Client: What stands out at this site is a glycine in one of the target's helices, surrounded by aromatic side chains. The target is a DUF6566 domain-containing protein from Candidatus Spechtbacteria, and I have a 73-residue minibinder designed against it.

Target sequence: MSQQITYRGYKIETKVYQDKDTGKWVPRVAISALDEARNFEETPVTWEEEFDTQEEAENFALDGIEFYIDEKF

Starting binder: SIEERLERAVAWVAARMNLSPKEEEEFRRLLQERRARLESLDEQQFELVIALLLFSFIQRVKARRAARGSGGQ

Here is the predicted structure of the unmutated complex.
């Protein structure tokens, strides 16, 4: 299940996936600018951490990308 | 130079997190292990990757500190 949110002018879509070998969930998002005129290419972002549940991975990815966005401001 | 950029990142993290000397060295080593990769990035990608590594490191430090406080025996 994926989520799509907007945050401070960015579109964020969760793209977490389950590692076939470990059964664990890997946090991943795609981030892009909400305003297409800004010419911000959709950028995949992932972390090395893995989690037991999909929800944990999604929350980690959302928190991590929001942290990145907040540090820009 | 790349070394100056990495040390600036370490100093920024250390100040923000009140890192111990061991924690600061740990983050420095994490960046040094990825030096060649970081050196090849343009400015935008460098800032992104640093933010991702920083978030992961912060979560690791928080988890470790919590475990020490609650994992007494």
């Amino acid at each position: 299940m994926s989520q799509q949110i907007t945050y401070r002018g960015y579109k964020i879509e969760t793209k977490v996936y389950q590692d076939k070998d470990t059964g664990k969930w890997v946090p991943r998002v795609a981030i892009s600018a909400l305003d297409e005129a800004r010419n911000f290419e959709e950028t995949p972002v992932t972390w090395e951490e893995e989690f037991d549940t999909q929800e944990e991975a999604e929350n980690f990815a959302l928190d991590g990308i929001e942290f990145y966005i907040d540090e820009k401001f | 130079s790349i070394e100056e950029r990495l040390e600036r990142a370490v100093a920024w993290v250390a100040a923000r997190m009140n890192l111990s000397p061991k924690e600061e060295e740990e983050f420095r080593r994490l960046l040094q292990e990825r030096r060649a990769r970081l050196e090849s990035l343009d400015e935008q990608q460098f800032e992104l990757v640093i933010a991702l590594l920083l978030f992961s490191f912060i979560q690791r430090v928080k988890a470790r500190r919590a475990a020490r406080g609650s994992g007494g025996q």

Consultant: That is target Gly64. Binder helix 3 lays Phe55 over it and meets target Phe60, Phe67 and Tyr68, while helices 1 and 2 supply salt bridges. All the structures and effects I describe are computed from models of the interface, and none is measured. Each variant is compared with the baseline, the best design up to that point.

Client: Does p.Leu48Phe weaken or strengthen the binder's grip?

Consultant: It greatly weakens the predicted grip. Binder Leu48, in helix 3, rests against target Val45 and Tyr68, and with phenylalanine there the binder has no reliable placement. The space between the target's strand and helix probably suits leucine better than a broad, rigid ring. Leucine stays.

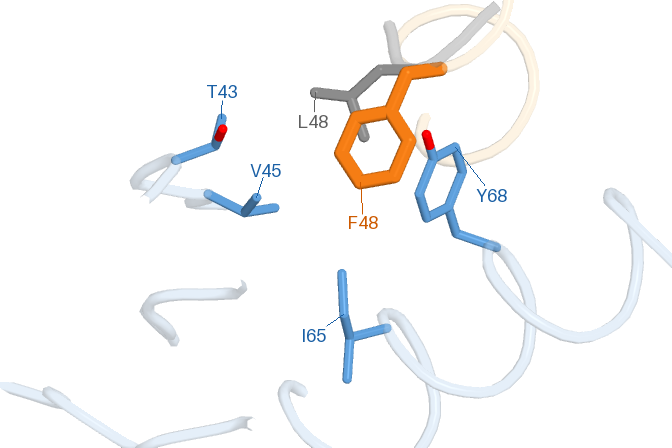
Binder p.Leu48Phe is overlaid on the baseline pose near target Thr43, Val45, Ile65 and Tyr68, with the old side chain gray, the new one orange and target residues blue. Here and below, any dashes link polar atoms that lie close in one sampled model; the text goes by what most predictions agree on, which may be fewer bonds.

Client: Should I prioritize p.Phe55Tyr when choosing which binders to make?

Consultant: No, predicted binding falls sharply. Binder Phe55 lies against target Phe60, Asp63, Gly64 and Phe67, whereas the tyrosine variant has no convincing bound arrangement. Glycine leaves a hollow on a helix that a ring can cover, and I suspect the added hydroxyl finds neither room nor a partner there.

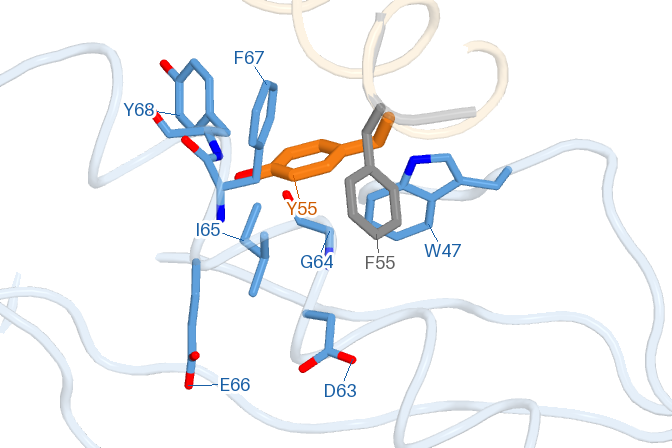
Binder p.Phe55Tyr is overlaid on the baseline pose near target Trp47, Asp63, Gly64 and Phe67.

Client: How would p.Trp12Arg with p.Gln44Val change engagement with the target?

Consultant: Modelled engagement is about the same, so neither is carried forward. Binder Trp12 in helix 1 leans on target Glu71, and binder Gln44 in helix 3 grazes target Phe40. Neither replacement keeps a steady contact, but binder Met17 now reaches target Phe67, which may offset the losses.

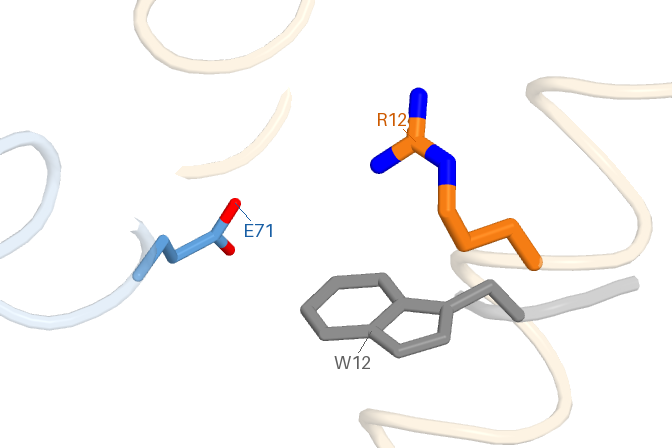
Binder p.Trp12Arg is shown beside target Glu71.

Client: What does p.Gln59Arg do to affinity?

Consultant: It lowers predicted affinity, so the baseline stands. Binder Gln59 in helix 3 sits against target Phe60, and with arginine the binding geometry becomes uncertain. A longer, charged side chain may be harder to fit beside that ring.

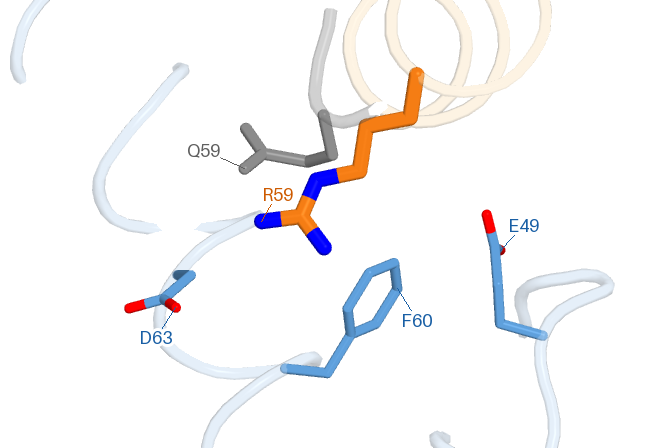
Binder p.Gln59Arg is shown with target Glu49, Phe60 and Asp63.

Client: Could you advise me whether p.Leu52Ala weakens or strengthens the grip?

Consultant: It greatly strengthens the predicted grip, and this variant becomes the baseline. Binder Leu52 in helix 3 touches target Val45 and Trp47, while alanine keeps only Trp47. Binder Gln44 gains hydrogen bonds to target Thr43 and the backbone of target Glu41, and binder Leu48 reaches target Ile31, although binder Gln59 leaves target Phe60. My inference is that leucine props the helix away from the target, and that small, helix-friendly alanine lets its neighbors settle in.

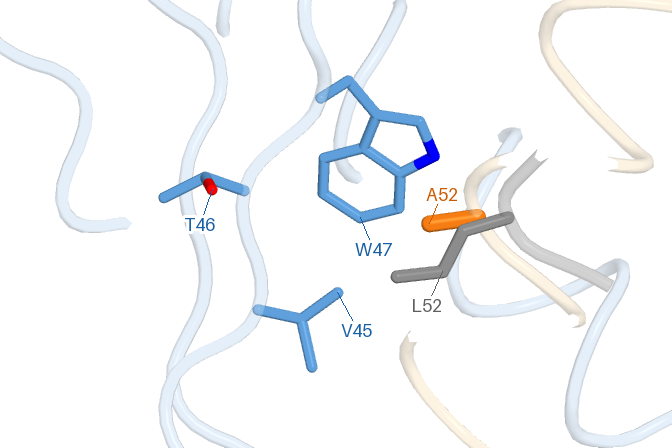
Binder p.Leu52Ala is shown with target Val45, Thr46 and Trp47.

Client: Should p.Arg37Glu be a priority?

Consultant: No, expected binding drops steeply. Binder Arg37 in helix 2 only brushes target Glu48, yet the glutamate variant cannot be placed with confidence. So light a contact hardly explains the loss, but charges act at a distance, and glutamate may be repelled by the target's acidic loop.

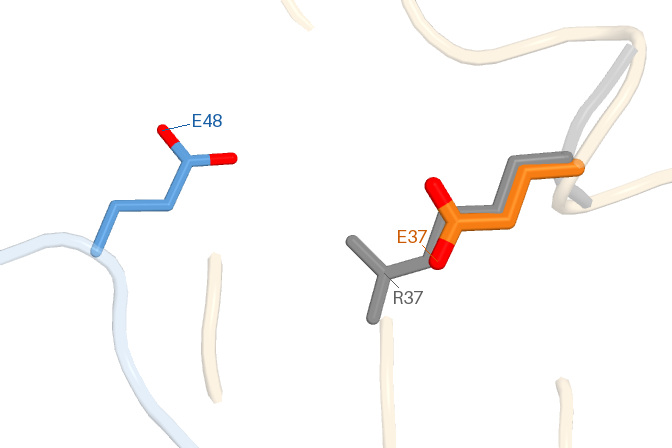
Binder p.Arg37Glu is overlaid on the baseline pose near target Glu48.

Client: How would p.Gln45Glu together with p.Ala51Ser change engagement?

Consultant: They strengthen modelled engagement, and both join Ala52 in the baseline. These helix 3 positions keep their partners: binder residue 45 still skims target Thr43, and residue 51 still lies against target Tyr68. Farther along, binder Gln59 regains target Phe60. That suggests a small adjustment of the helix, but I cannot credit either substitution alone.

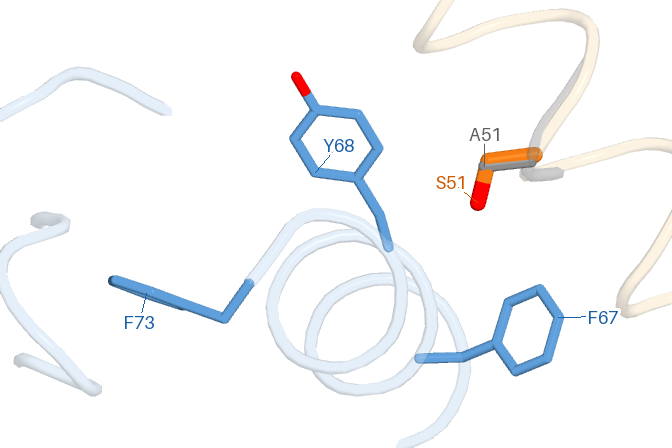
Binder p.Ala51Ser is shown with target Phe67, Tyr68 and Phe73.

Client: What do p.Leu54Val and p.Phe55His do to affinity?

Consultant: They lower predicted affinity a great deal. In helix 3, binder Leu54 presses on target Phe67 and binder Phe55 covers the glycine hollow, but the variant yields no trustworthy complex. Valine is shorter and less suited to helices, and histidine is smaller and more polar than phenylalanine, so either could undermine this hydrophobic patch. Neither is kept.

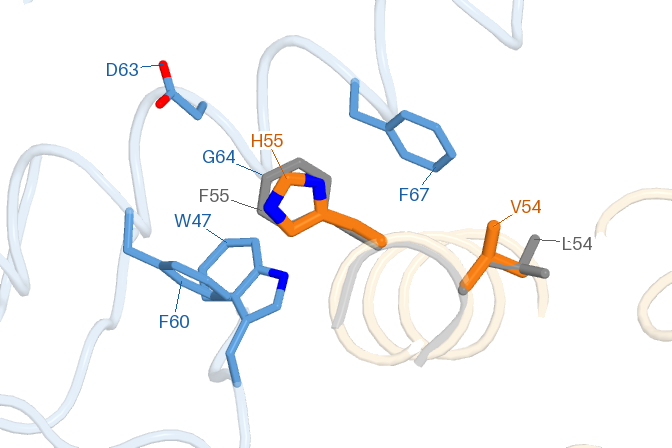
Binder p.Leu54Val and p.Phe55His are overlaid on the baseline pose near target Trp47, Phe60, Asp63, Gly64 and Phe67.

Client: Is the grip weaker or stronger with p.Glu45Leu?

Consultant: Far weaker in the prediction, so glutamate stays. Binder Glu45 makes only glancing contact with target Thr43, yet leucine leaves the binder's position unresolved. The contacts don't explain this. Since both glutamine and glutamate are accommodated, the position may prefer a polar side chain.

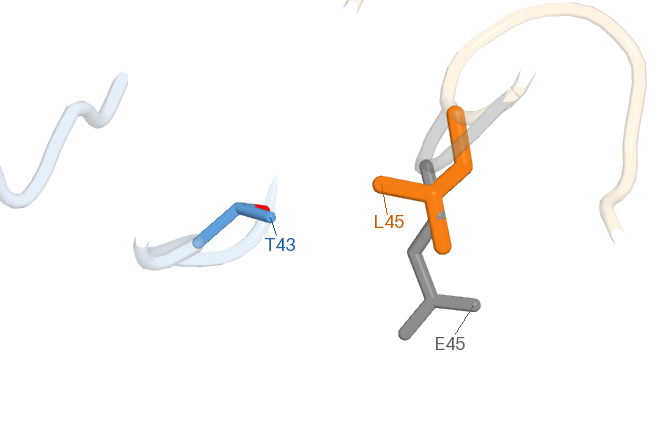
Binder p.Glu45Leu is overlaid on the baseline pose near target Thr43.

Client: Should I prioritize the variant with p.Arg34Val and p.Gln59Thr?

Consultant: No, computed binding falls a long way. Binder Arg34 in helix 2 forms a salt bridge with target Glu48, and binder Gln59 meets target Phe60. With both replaced, no dependable docking emerges. Valine cannot pair with a charge and threonine has less reach than glutamine, but their shares of the loss cannot be separated.

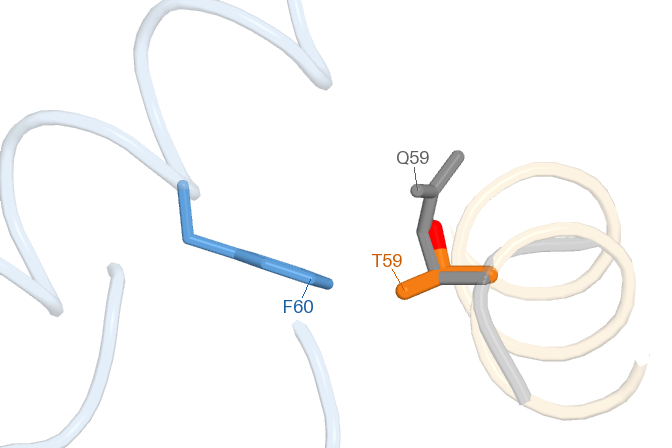
Binder p.Gln59Thr is overlaid on the baseline pose near target Phe60.

Client: How would p.Glu47Met change engagement?

Consultant: It weakens predicted engagement severely. In the baseline, binder Glu47 in helix 3 makes a salt bridge with target Lys72. Methionine offers length without charge, and the model no longer settles on a bound position. The charge pair probably helps anchor this edge of the interface, so Glu47 stays.

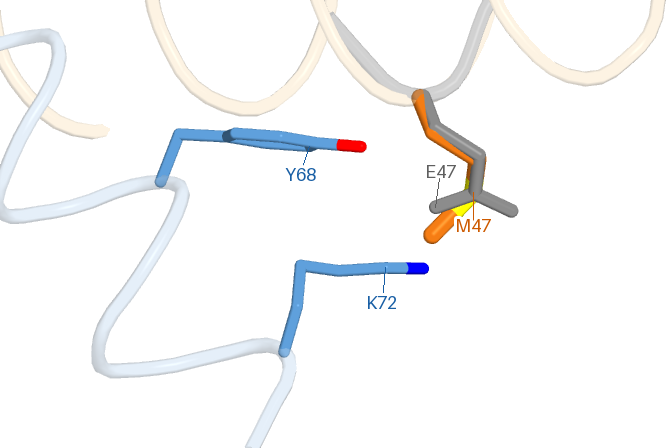
Binder p.Glu47Met is overlaid on the baseline pose near target Tyr68 and Lys72.

Client: What happens to affinity with p.Leu48Tyr and p.Phe55Trp?

Consultant: Expected affinity is much lower, and the baseline holds. Binder Leu48 now nestles among target Ile31, Thr43, Val45 and Tyr68, while binder Phe55 covers target Gly64. Enlarging both leaves no credible fit. Crowding is plausible at either place and would agree with the earlier single substitutions there.

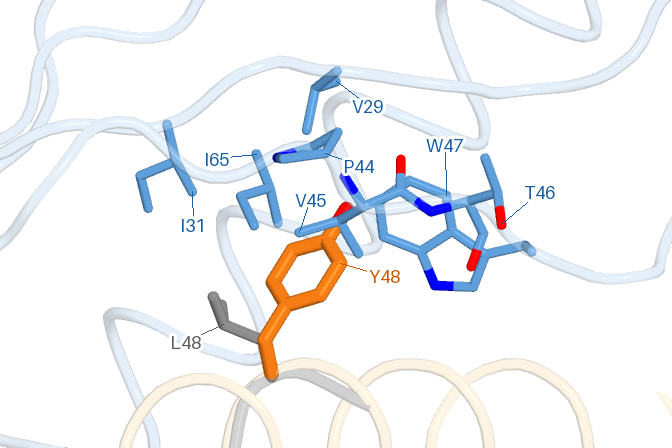
Binder p.Leu48Tyr is overlaid on the baseline pose near target Val29, Ile31, Val45, Trp47 and Ile65.

Client: Do p.Glu45Lys and p.Phe55Tyr loosen or tighten the grip?

Consultant: They loosen the modelled grip greatly, so both are dropped. One reverses the binder's charge beside target Thr43, the other adds a hydroxyl to the ring over target Gly64, and the resulting complex is too uncertain to read contacts from. Tyrosine alone is already very costly in the starting design, so this says little about lysine.

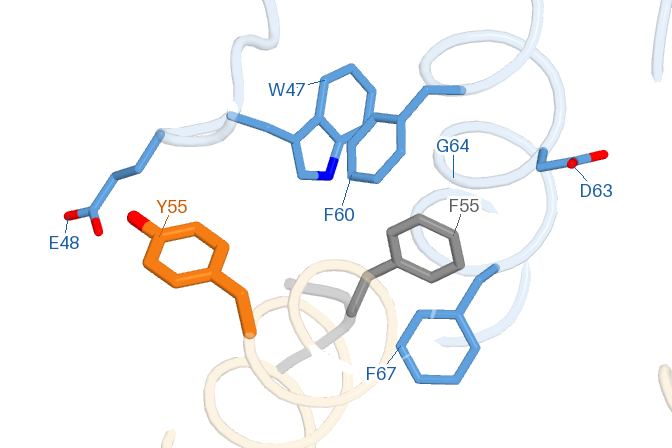
Binder p.Phe55Tyr is shown with target Trp47, Glu48, Phe60, Asp63, Gly64 and Phe67.

Client: Would you prioritize p.Ala52Pro with p.Phe55Leu?

Consultant: No, predicted binding is far poorer. The baseline sets binder Ala52 against target Trp47 and binder Phe55 between target Phe60 and Phe67, while this variant has no well-defined binding mode. Proline lacks a backbone amide hydrogen and may distort helix 3, and leucine lacks a flat aromatic face. Either could be responsible.

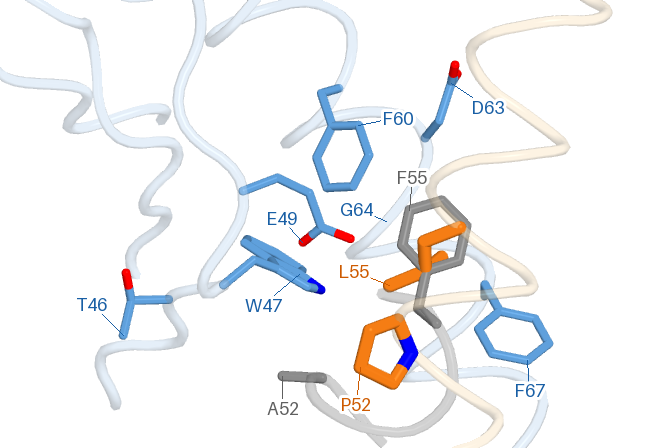
Binder p.Ala52Pro and p.Phe55Leu are shown with target Trp47, Phe60, Asp63, Gly64 and Phe67.

Client: How would engagement change with p.Arg16Ile?

Consultant: It is predicted to weaken sharply, so arginine stays. Binder Arg16 reaches from helix 1 to form a salt bridge with target Glu71, and with isoleucine the binder's placement is in doubt. A short, uncharged side chain cannot make that bridge, which is the likely cause.

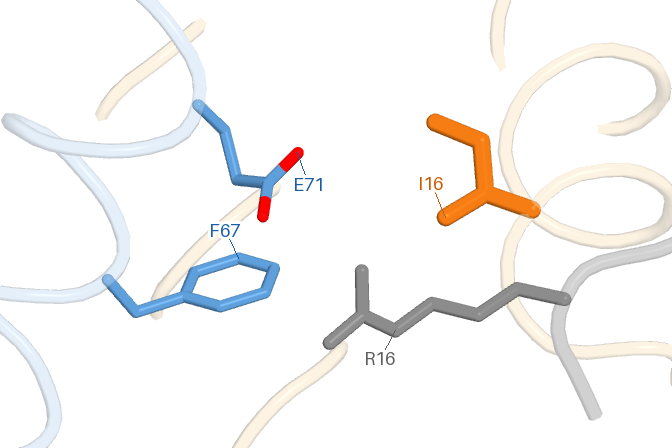
Binder p.Arg16Ile is overlaid on the baseline pose near target Phe67 and Glu71.

Client: What do p.Arg16Lys and p.Ala52Met do to affinity?

Consultant: They lower computed affinity greatly, and neither is kept. Binder Lys16 retains the salt bridge to target Glu71 and also rests against it. Binder Met52 touches target Val45 and Thr46 as well as Trp47. However, binder Trp12 loses target Phe67, and binder Leu48 loses target Ile31. I suspect methionine props the helix away, as leucine seems to, though lysine may contribute. Extra contact at one position can cost the fit elsewhere.

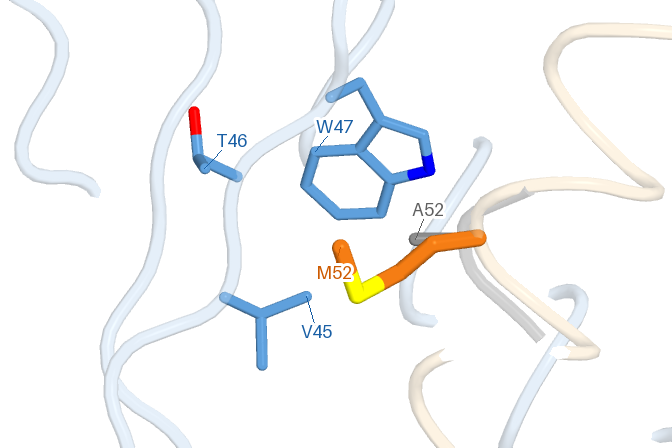
Binder p.Ala52Met is shown with target Val45, Thr46 and Trp47.

Client: Which design comes out best overall?

Consultant: The one carrying p.Gln45Glu, p.Ala51Ser and p.Leu52Ala. It is predicted to bind far better than the starting design, and its interface is modelled with confidence.

Final binder: SIEERLERAVAWVAARMNLSPKEEEEFRRLLQERRARLESLDEQEFELVISALLFSFIQRVKARRAARGSGGQ

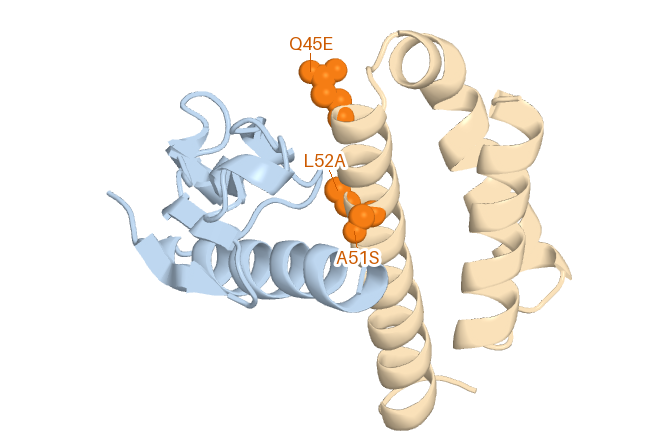
The whole final complex is shown with the target pale blue, the binder pale orange and the side chains that differ from the start as orange spheres.

Client: So what does this target want from a binder?

Consultant: The predictions favor a closely seated helix 3, with phenylalanine at binder position 55 over target Gly64, leucine at 48 among target Ile31, Val45 and Tyr68, and a small alanine at 52 against target Trp47. Binder Trp12, Leu54 and Ile58 gather around target Phe67, while binder Ser51 meets target Tyr68 and binder Gln59 meets target Phe60.

Around that core, they favor complementary charges: binder Arg16 with target Glu71, binder Arg34 and Arg37 near target Glu48, and binder Glu47 with target Lys72. Binder Gln44 adds hydrogen bonds to target Glu41 and Thr43, as binder Ser56 does to target Glu49.

On the binder, the predictions argue against an aromatic ring at 48, tyrosine at 55, bulk at 52, leucine at 45, arginine at 59, and removing or reversing those charges. The other replacements at 55, like valine at 34 or 54 and proline at 52, appear only in pairs that fare poorly, so the case against each is less certain.